# Side-chain replacements in a minibinder against a bacterial ASCH domain protein

The target is an ASCH domain-containing protein from bacteria, and the sequence used here may be one domain of it. Its site is built mostly from loops and helices, and mixes hydrophobic side chains with charged ones, many of them glutamates.

Target sequence: MTGPHALKPFLLAFPGPLRDRLVAAVLSGEKVATTGLLAEYEIEDEELPEPGERWGLIDSDGREVAVVEVTEVRVLPLGEADLRLALDEGEGYLSVAQWREAHERFWHSEEMREALGDPDFLVDDETPVVVERFHVVRD

Starting binder, 75 residues: FKYLNKDVDKASSSMESFVAAYKNYKERVLKAGSKEEKEEIYKEFEEIAKEFMQFPEPGTRRIARVSLEKLRKLV

Predicted complex (target, then binder):
Amino acid sequence: MTGPHALKPFLLAFPGPLRDRLVAAVLSGEKVATTGLLAEYEIEDEELPEPGERWGLIDSDGREVAVVEVTEVRVLPLGEADLRLALDEGEGYLSVAQWREAHERFWHSEEMREALGDPDFLVDDETPVVVERFHVVRD
Amino acid sequence: FKYLNKDVDKASSSMESFVAAYKNYKERVLKAGSKEEKEEIYKEFEEIAKEFMQFPEPGTRRIARVSLEKLRKLV
Repeated sequence: MTGPHALKPFLLAFPGPLRDRLVAAVLSGEKVATTGLLAEYEIEDEELPEPGERWGLIDSDGREVAVVEVTEVRVLPLGEADLRLALDEGEGYLSVAQWREAHERFWHSEEMREALGDPDFLVDDETPVVVERFHVVRD
Repeated sequence: FKYLNKDVDKASSSMESFVAAYKNYKERVLKAGSKEEKEEIYKEFEEIAKEFMQFPEPGTRRIARVSLEKLRKLV
């Protein structure tokens, strides 16, 4: 909260056009959510983020351009992901199907399966996901 | 940028971008003609992985760590 090294960096993609678009989406309020697997937290033995937690939004030049505050953290079955969530990810999804396909492509990747220690890892509608909501702190 | 995809979810997550980068670097290491060249490629990827090891998502951080270890084994 205080001091020159208090905020963890909120990093999005590689620096460059994609990071620029995602940073702009956060700054504009288009991107106010992100979704990950509960299994990611479990394998790292890491606590979920908490409402009120603050991060420094990092641009492609490595500079902090805003403070982002977590407003809500929910664990829910993947099957409950809805259109509001897909839109709120601010990544250009226009449907739950698009959102689901993109996330599952990554979650079923060899890299994610290796990271989770399960070469046959598959998600389904009951798989718990962590939906983290946030906003840019004004003032 | 002229490569922007207007109607596809190519603006997908940071993690998808990292995975694509790892695959690129792995291919470069496998094609390299000397250990010195492999080591240079490894060091370049290491800087990318170090940044991803600071990402908010635990899965992203873990993938970066595992990917770096795997690339090291090819050098």

All structures and binding outcomes described here are computed predictions, and none is an experimental measurement.

The binder meets the target mainly through helices 2, 3 and 4 and the loop between the last two. Each trial is made from, and compared with, the best design so far, called the parent.

## Trial 1: Phe1 to Leu, Ser17 to Thr, Arg61 to Glu

Replacing Phe1 with Leu, Ser17 with Thr and Arg61 with Glu makes predicted binding much weaker. In the parent, Phe1 has no stable contact, Ser17 rests on target Phe14, and Arg61 forms a salt bridge with target Glu46. The variant cannot be placed reliably on the target. Repulsion between the new glutamate and Glu46 is a plausible cause, but the replacements are not tested separately.

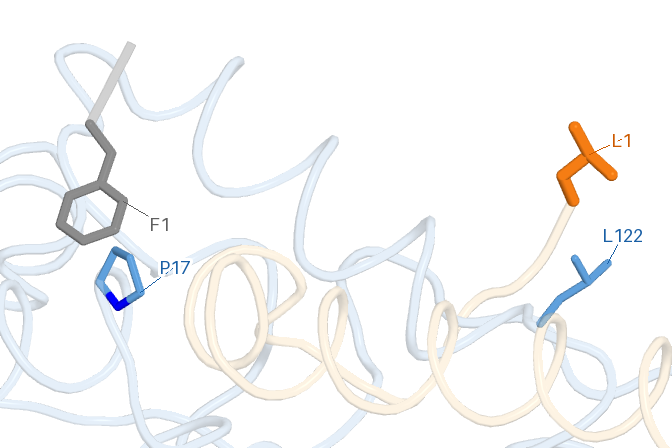
Phe1 to Leu, overlaid on the parent's pose, with the old side chain gray, the new one orange, and target Pro17 and Leu122 blue. Dashes in these pictures mark polar contacts in a single prediction; some don't hold up in repeat predictions, and the text doesn't count them.

## Trial 2: Lys23 to Ile, Gly59 to Ser, Arg65 to Lys

With Lys23 changed to Ile, Gly59 to Ser and Arg65 to Lys, predicted affinity is far lower. The parent's Lys23 grazes target Glu111, its Gly59 backbone hydrogen-bonds to target Glu40, and its Arg65 pairs with target Glu44. Serine may crowd the close approach that glycine allows, although the variant yields no dependable structure in which to check this.

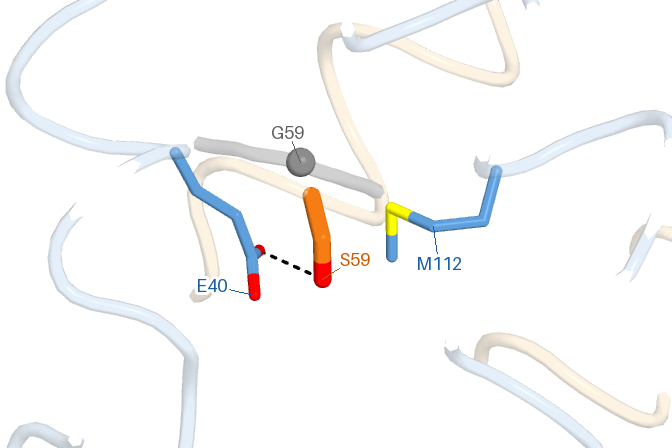
Gly59 to Ser, beside target Glu40 and Met112.

## Trial 3: Val19 to Lys

Changing Val19 to Lys weakens the modelled interaction sharply. Valine, on helix 2, lies against target Phe106 and Glu111. Lysine could in principle pair with that glutamate, yet no convincing complex emerges. The likely problem is a long, charged side chain in a space suited to a compact, nonpolar one.

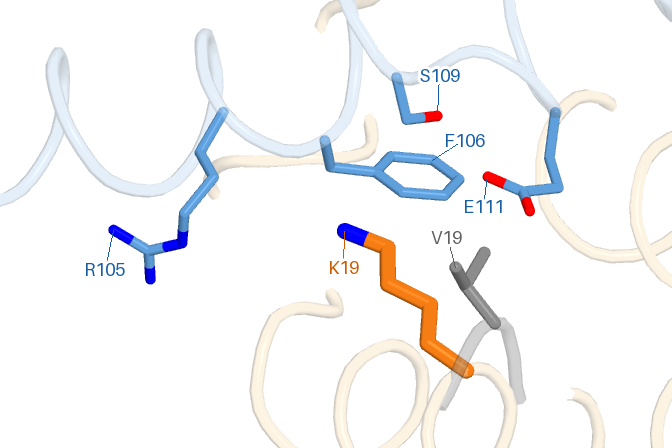
Val19 to Lys, overlaid on the parent's pose near target Arg105, Phe106, Ser109 and Glu111.

## Trial 4: Ser14 to Leu, Met15 to Thr, Ile48 to Tyr

The combination of Ser14 to Leu, Met15 to Thr and Ile48 to Tyr gives much weaker predicted binding. All three positions touch the target in the parent: Ser14 hydrogen-bonds to the backbone of target Ala13, Met15 meets target Phe106, and Ile48 meets target Phe14. Disturbed packing around either ring could be responsible, but the variant's placement is uncertain and no single replacement can be blamed.

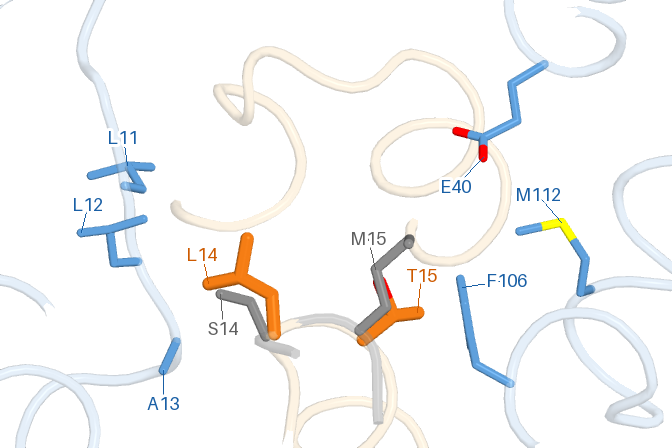
Ser14 to Leu and Met15 to Thr, with target residues including Ala13, Phe106 and Met112.

## Trial 5: Phe55 to Leu

When Phe55 becomes Leu, predicted affinity is lower. From the loop after helix 3, phenylalanine spans target Leu11, Leu12 and Ala13, whereas leucine reaches only Leu11. Both are hydrophobic, so the breadth of the ring seems to matter. The starting design remains the parent.

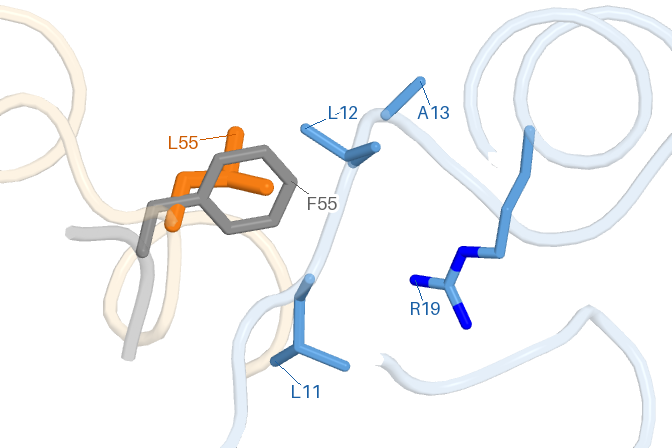
Phe55 to Leu, next to target Leu11, Leu12, Ala13 and Arg19.

## Trial 6: Lys23 to Arg

Replacing Lys23 with Arg makes predicted binding stronger. At this helix 2 position lysine only brushes target Glu111, while arginine lies against it and forms a salt bridge. The charge is the same, so the gain probably comes from arginine's longer reach and its broad guanidinium group, which pairs well with a carboxylate. Arg23 is carried forward.

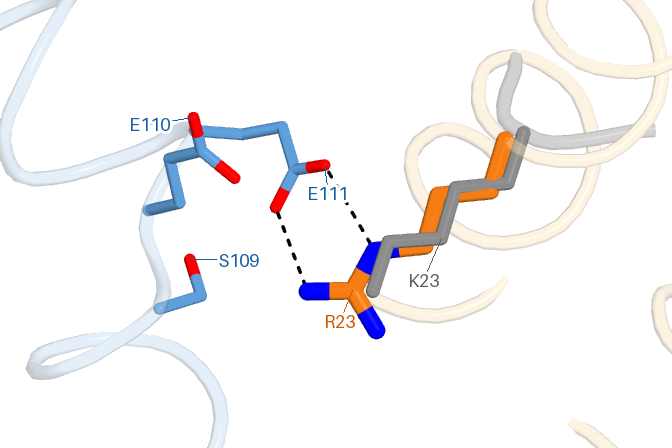
Lys23 to Arg, facing target Ser109, Glu110 and Glu111.

## Trial 7: Val19 to Lys

Val19 is changed to Lys in the new parent, and the modelled interaction gets far weaker. Valine here contacts target Glu111, and the lysine variant again has no reliable bound arrangement. The same result with either Lys23 or Arg23 nearby suggests that the difficulty belongs to position 19 itself.

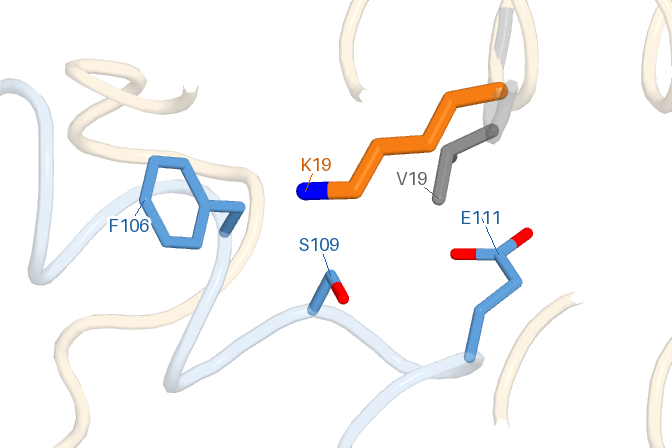
Val19 to Lys, overlaid on the parent's pose near target Phe106, Ser109 and Glu111.

## Trial 8: Met15 to Gln

With Met15 changed to Gln, predicted affinity is higher. Methionine, early in helix 2, touches target Phe106 and Met112, while glutamine keeps only Phe106. A polar amide may suit a spot close to target Glu40, but the contacts do not explain the gain. Gln15 joins the parent.

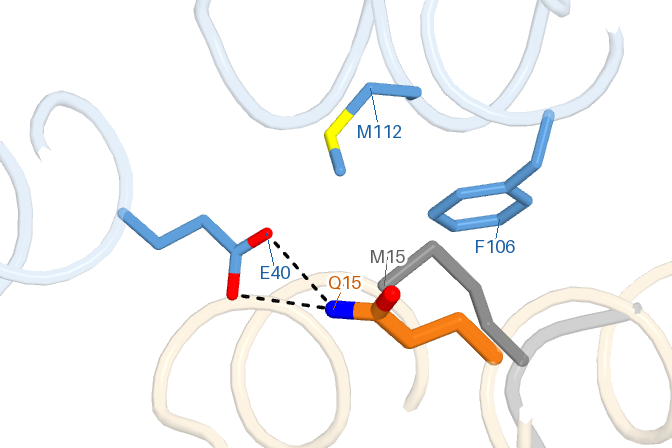
Met15 to Gln, among target Glu40, Phe106 and Met112.

## Trial 9: Ser14 to Trp

Changing Ser14 to Trp leaves predicted binding about the same. Serine's hydrogen bond to the backbone of target Ala13 gives way to packing against target Ala13 and Leu22, and binder Glu16 settles against target Arg105. The added packing may simply offset the lost bond. The parent keeps serine.

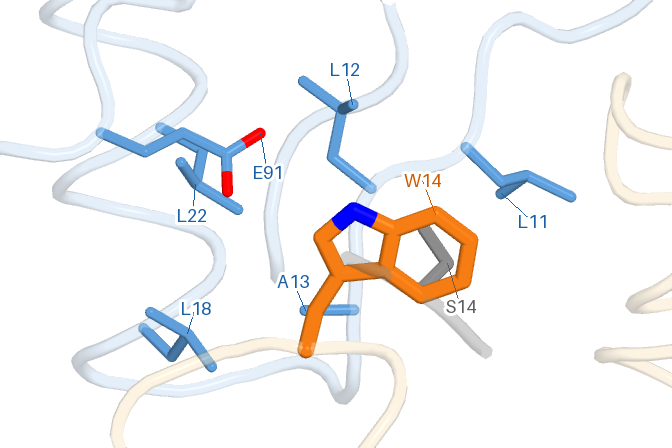
Ser14 to Trp, with target residues including Ala13, Leu18, Leu22 and Glu91.

## Trial 10: Val8 to Pro, Lys10 to Glu, Gln15 to Met

Together, Val8 to Pro, Lys10 to Glu and Gln15 to Met weaken the modelled interaction. Neither helix 1 position has a lasting target contact in the parent. In the variant, Pro8 skims target Leu18 and Arg21, Glu10 stays free, and Met15 touches target Met112 as well as Phe106. Undoing the replacement from trial 8 probably contributes to the loss, and proline may also disturb helix 1. None of the three is kept.

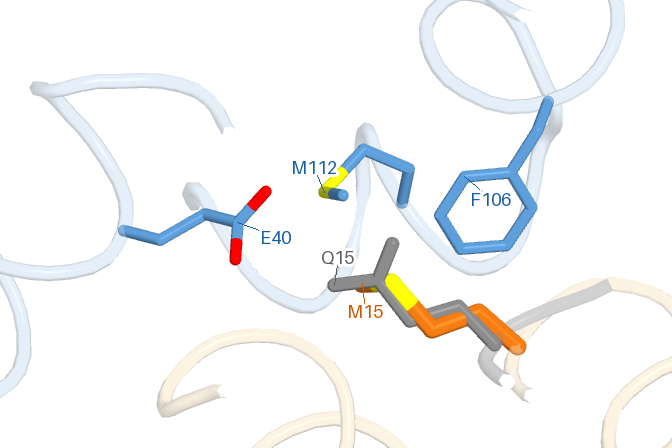
Gln15 to Met, among target Glu40, Phe106 and Met112.

## Trial 11: Leu4 to Asp

When Leu4 becomes Asp, predicted affinity is essentially unchanged. In this loop near the binder's amino terminus, neither side chain engages the target consistently, which may be why so different a chemistry is tolerated. Leu4 stays.

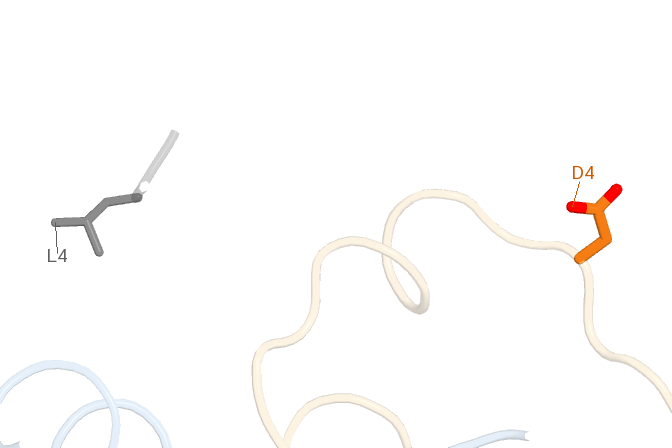
Leu4 to Asp, with the parent overlaid on the variant's pose and no target residue near enough to draw.

## Trial 12: Lys70 to Glu

Replacing Lys70 with Glu has little effect on predicted binding. Lysine, on helix 4, forms a salt bridge with target Glu114, and glutamate puts a like charge beside it instead. Meanwhile, binder Val66 gains contact with target Glu114 and Ala115. That packing may compensate, or the bridge may be worth little, as is common for pairs exposed to water. Lys70 is retained.

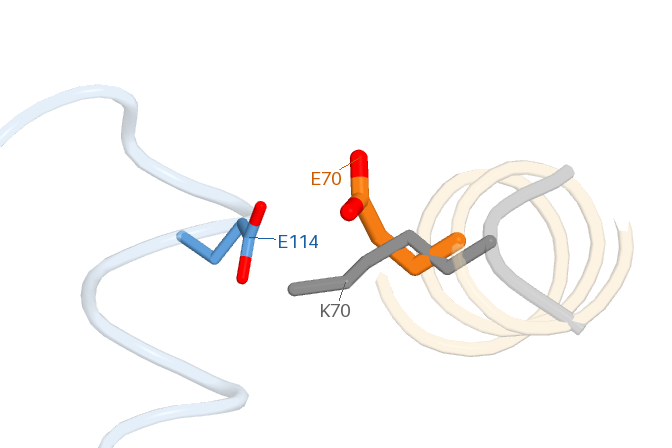
Lys70 to Glu, opposite target Glu114.

## Trial 13: Glu57 to Asn, Pro58 to Ile, Arg65 to Met

With Glu57 changed to Asn, Pro58 to Ile and Arg65 to Met, predicted affinity is much lower. Loop position 57 makes only glancing contact in either form. At the start of helix 4, Pro58 fits against target Glu40, Tyr41, Glu44 and Glu46, and isoleucine keeps all but Glu44. Methionine also gives up the salt bridge from Arg65 to that same glutamate. A looser hold on Glu44 may explain the drop, though each replacement's share is unknown.

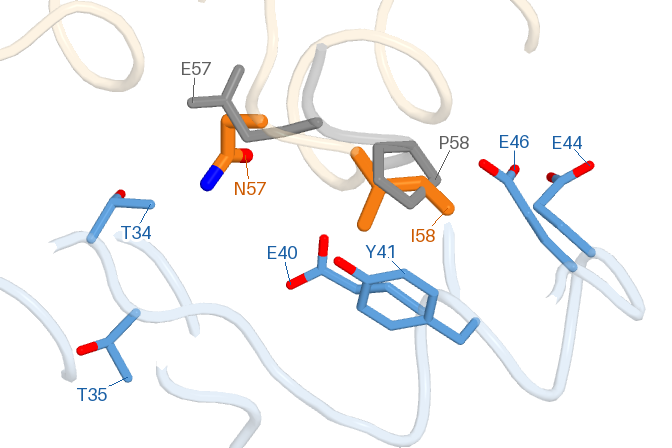
Pro58 to Ile and Glu57 to Asn, with target residues including Glu40, Tyr41, Glu44 and Glu46.

## Trial 14: Gln54 to Trp

Changing Gln54 to Trp makes predicted binding weaker. Glutamine, at the end of helix 3, lightly touches target Pro9 and Leu11, while tryptophan leans on target Met1 instead. Chain ends are often mobile, so this may be poor support for a large ring. The parent is unchanged.

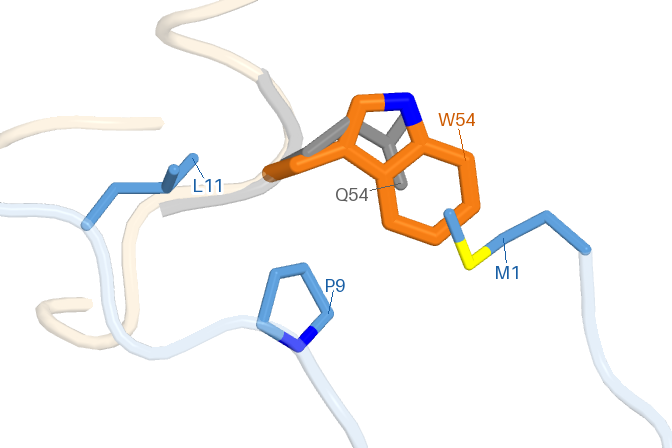
Gln54 to Trp, near target Met1, Pro9 and Leu11.

## Trial 15: Ile63 to Leu

When Ile63 becomes Leu, the modelled interaction gets stronger. From helix 4, isoleucine contacts target Phe106 and Met112. Leucine keeps Phe106 and trades Met112 for target Glu111 and Ala115, and binder Val66 also reaches Ala115. These side chains are isomers that branch at different carbons, so the gain most likely reflects a better fit of shape. Leu63 is carried forward.

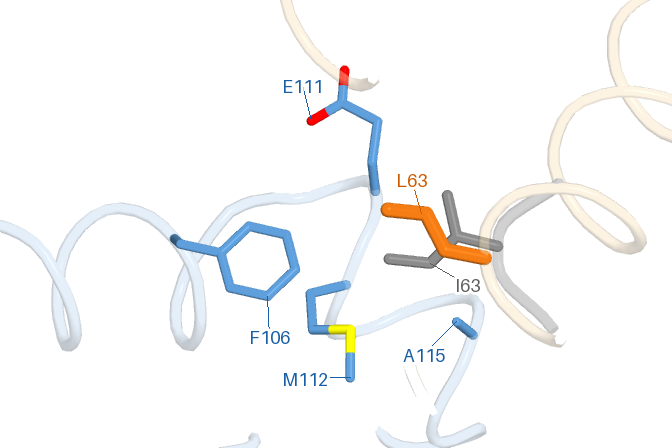
Ile63 to Leu, among target Phe106, Glu111, Met112 and Ala115.

## Trial 16: Ser13 to Gly

With Ser13 changed to Gly, predicted affinity holds about level. In the loop before helix 2, both residues make only marginal contact with target Leu18 and Glu91, so the serine hydroxyl appears to add little. The replacement is not adopted.

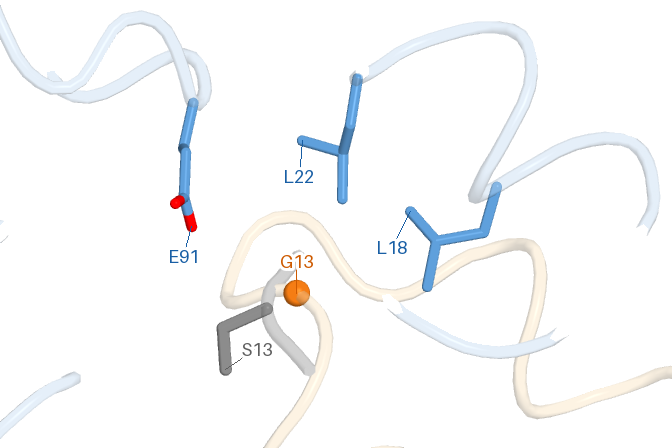
Ser13 to Gly, near target Leu18, Leu22 and Glu91.

## Trial 17: Ser17 to Asn, Ala21 to Ile, Arg28 to Leu

The combination of Ser17 to Asn, Ala21 to Ile and Arg28 to Leu, all on helix 2, gives stronger predicted binding. Where serine rests on target Phe14, asparagine hydrogen-bonds to that residue's backbone and touches target Ala13 and Leu18. Ile21 keeps alanine's contact with Phe14 while offering more nonpolar surface, and position 28 has no regular partner before or after.

Elsewhere, binder Asp9 gains contact with target Pro17, and target Phe14 gains binder Glu51 as a neighbour while losing binder Val8. Positions 17 and 21 are plausible sources of the gain, but neither is tested alone. All three replacements enter the parent.

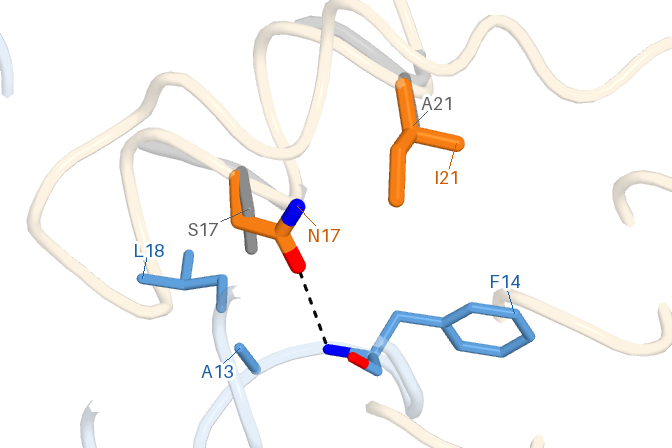
Ser17 to Asn and Ala21 to Ile, beside target Ala13, Phe14 and Leu18.

## Trial 18: Ser14 to Arg

Replacing Ser14 with Arg leaves the modelled interaction about as strong as before. In place of serine's bond to target Ala13, arginine hydrogen-bonds to the target's Thr34 and Leu12 backbone and lies against its Leu12, Leu22 and Glu91. It also approaches the like charge of target Lys31.

Binder Gln15 and Glu16 gain packing around target His103, Arg105 and Phe106, while binder Asp9 loses target Pro17 and Arg21, and binder Phe52 loses target Ala13. Gains and losses apparently cancel, and serine stays.

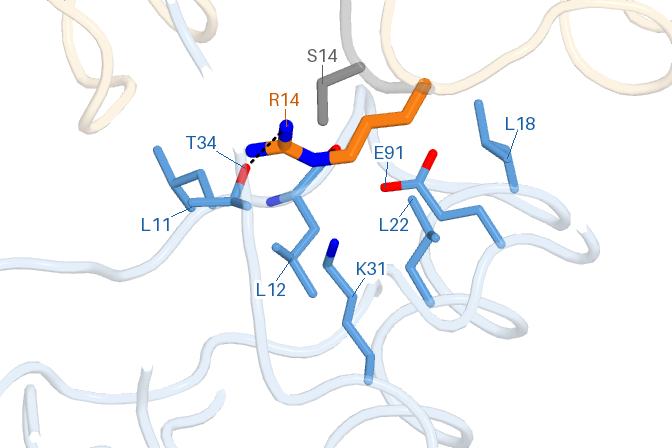
Ser14 to Arg, with target residues including Leu12, Leu22, Lys31, Thr34 and Glu91.

## The resulting design

The best design is the variant from trial 17, whose predicted affinity is much higher than that of the starting binder. It carries Met15 to Gln, Ser17 to Asn, Ala21 to Ile, Lys23 to Arg, Arg28 to Leu and Ile63 to Leu, and its interface is modelled with confidence.

Final sequence: FKYLNKDVDKASSSQENFVAIYRNYKELVLKAGSKEEKEEIYKEFEEIAKEFMQFPEPGTRRLARVSLEKLRKLV

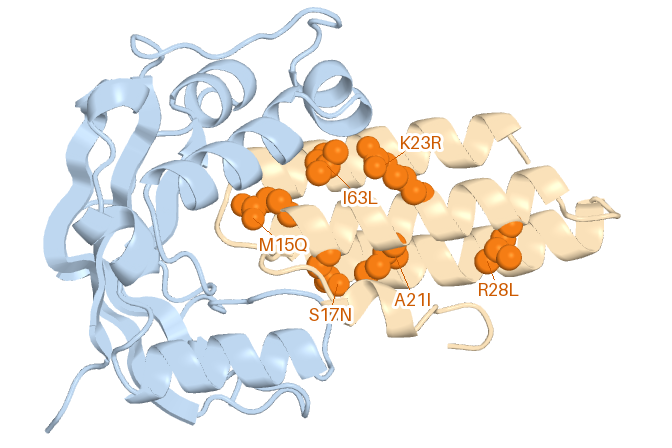
The whole final complex, with the target pale blue, the binder pale orange, and side chains that differ from the start as orange spheres.

## What this target wants from a binder

The predictions favor nonpolar cover for the target loop running from Phe10 to Phe14. Binder Ile21, Ile48 and Phe52 gather around target Phe14, Pro56 meets target Phe10 and Trp55, and the ring of binder Phe55 serves better than leucine. Binder Asn17 adds a hydrogen bond to this loop's backbone, although it is favored only as part of a set with Ile21 and Leu28.

Around target Phe106 and Glu111, the favored binder residues are a compact valine at 19, leucine over isoleucine at 63, glutamine over methionine at 15, and arginine over lysine at 23. At the acidic patch of target Glu40, Glu44 and Glu46, the models support keeping Pro58, Gly59 and the arginines at 61, 62 and 65. That evidence comes from contacts and grouped replacements, and Arg62 itself is never varied.

The clearest replacement to avoid is lysine at binder position 19, followed by leucine at 55 and tryptophan at 54. Positions 4, 13, 14 and 70 accept the single replacements tried with little change in predicted binding, even when contacts are added or a salt bridge is lost.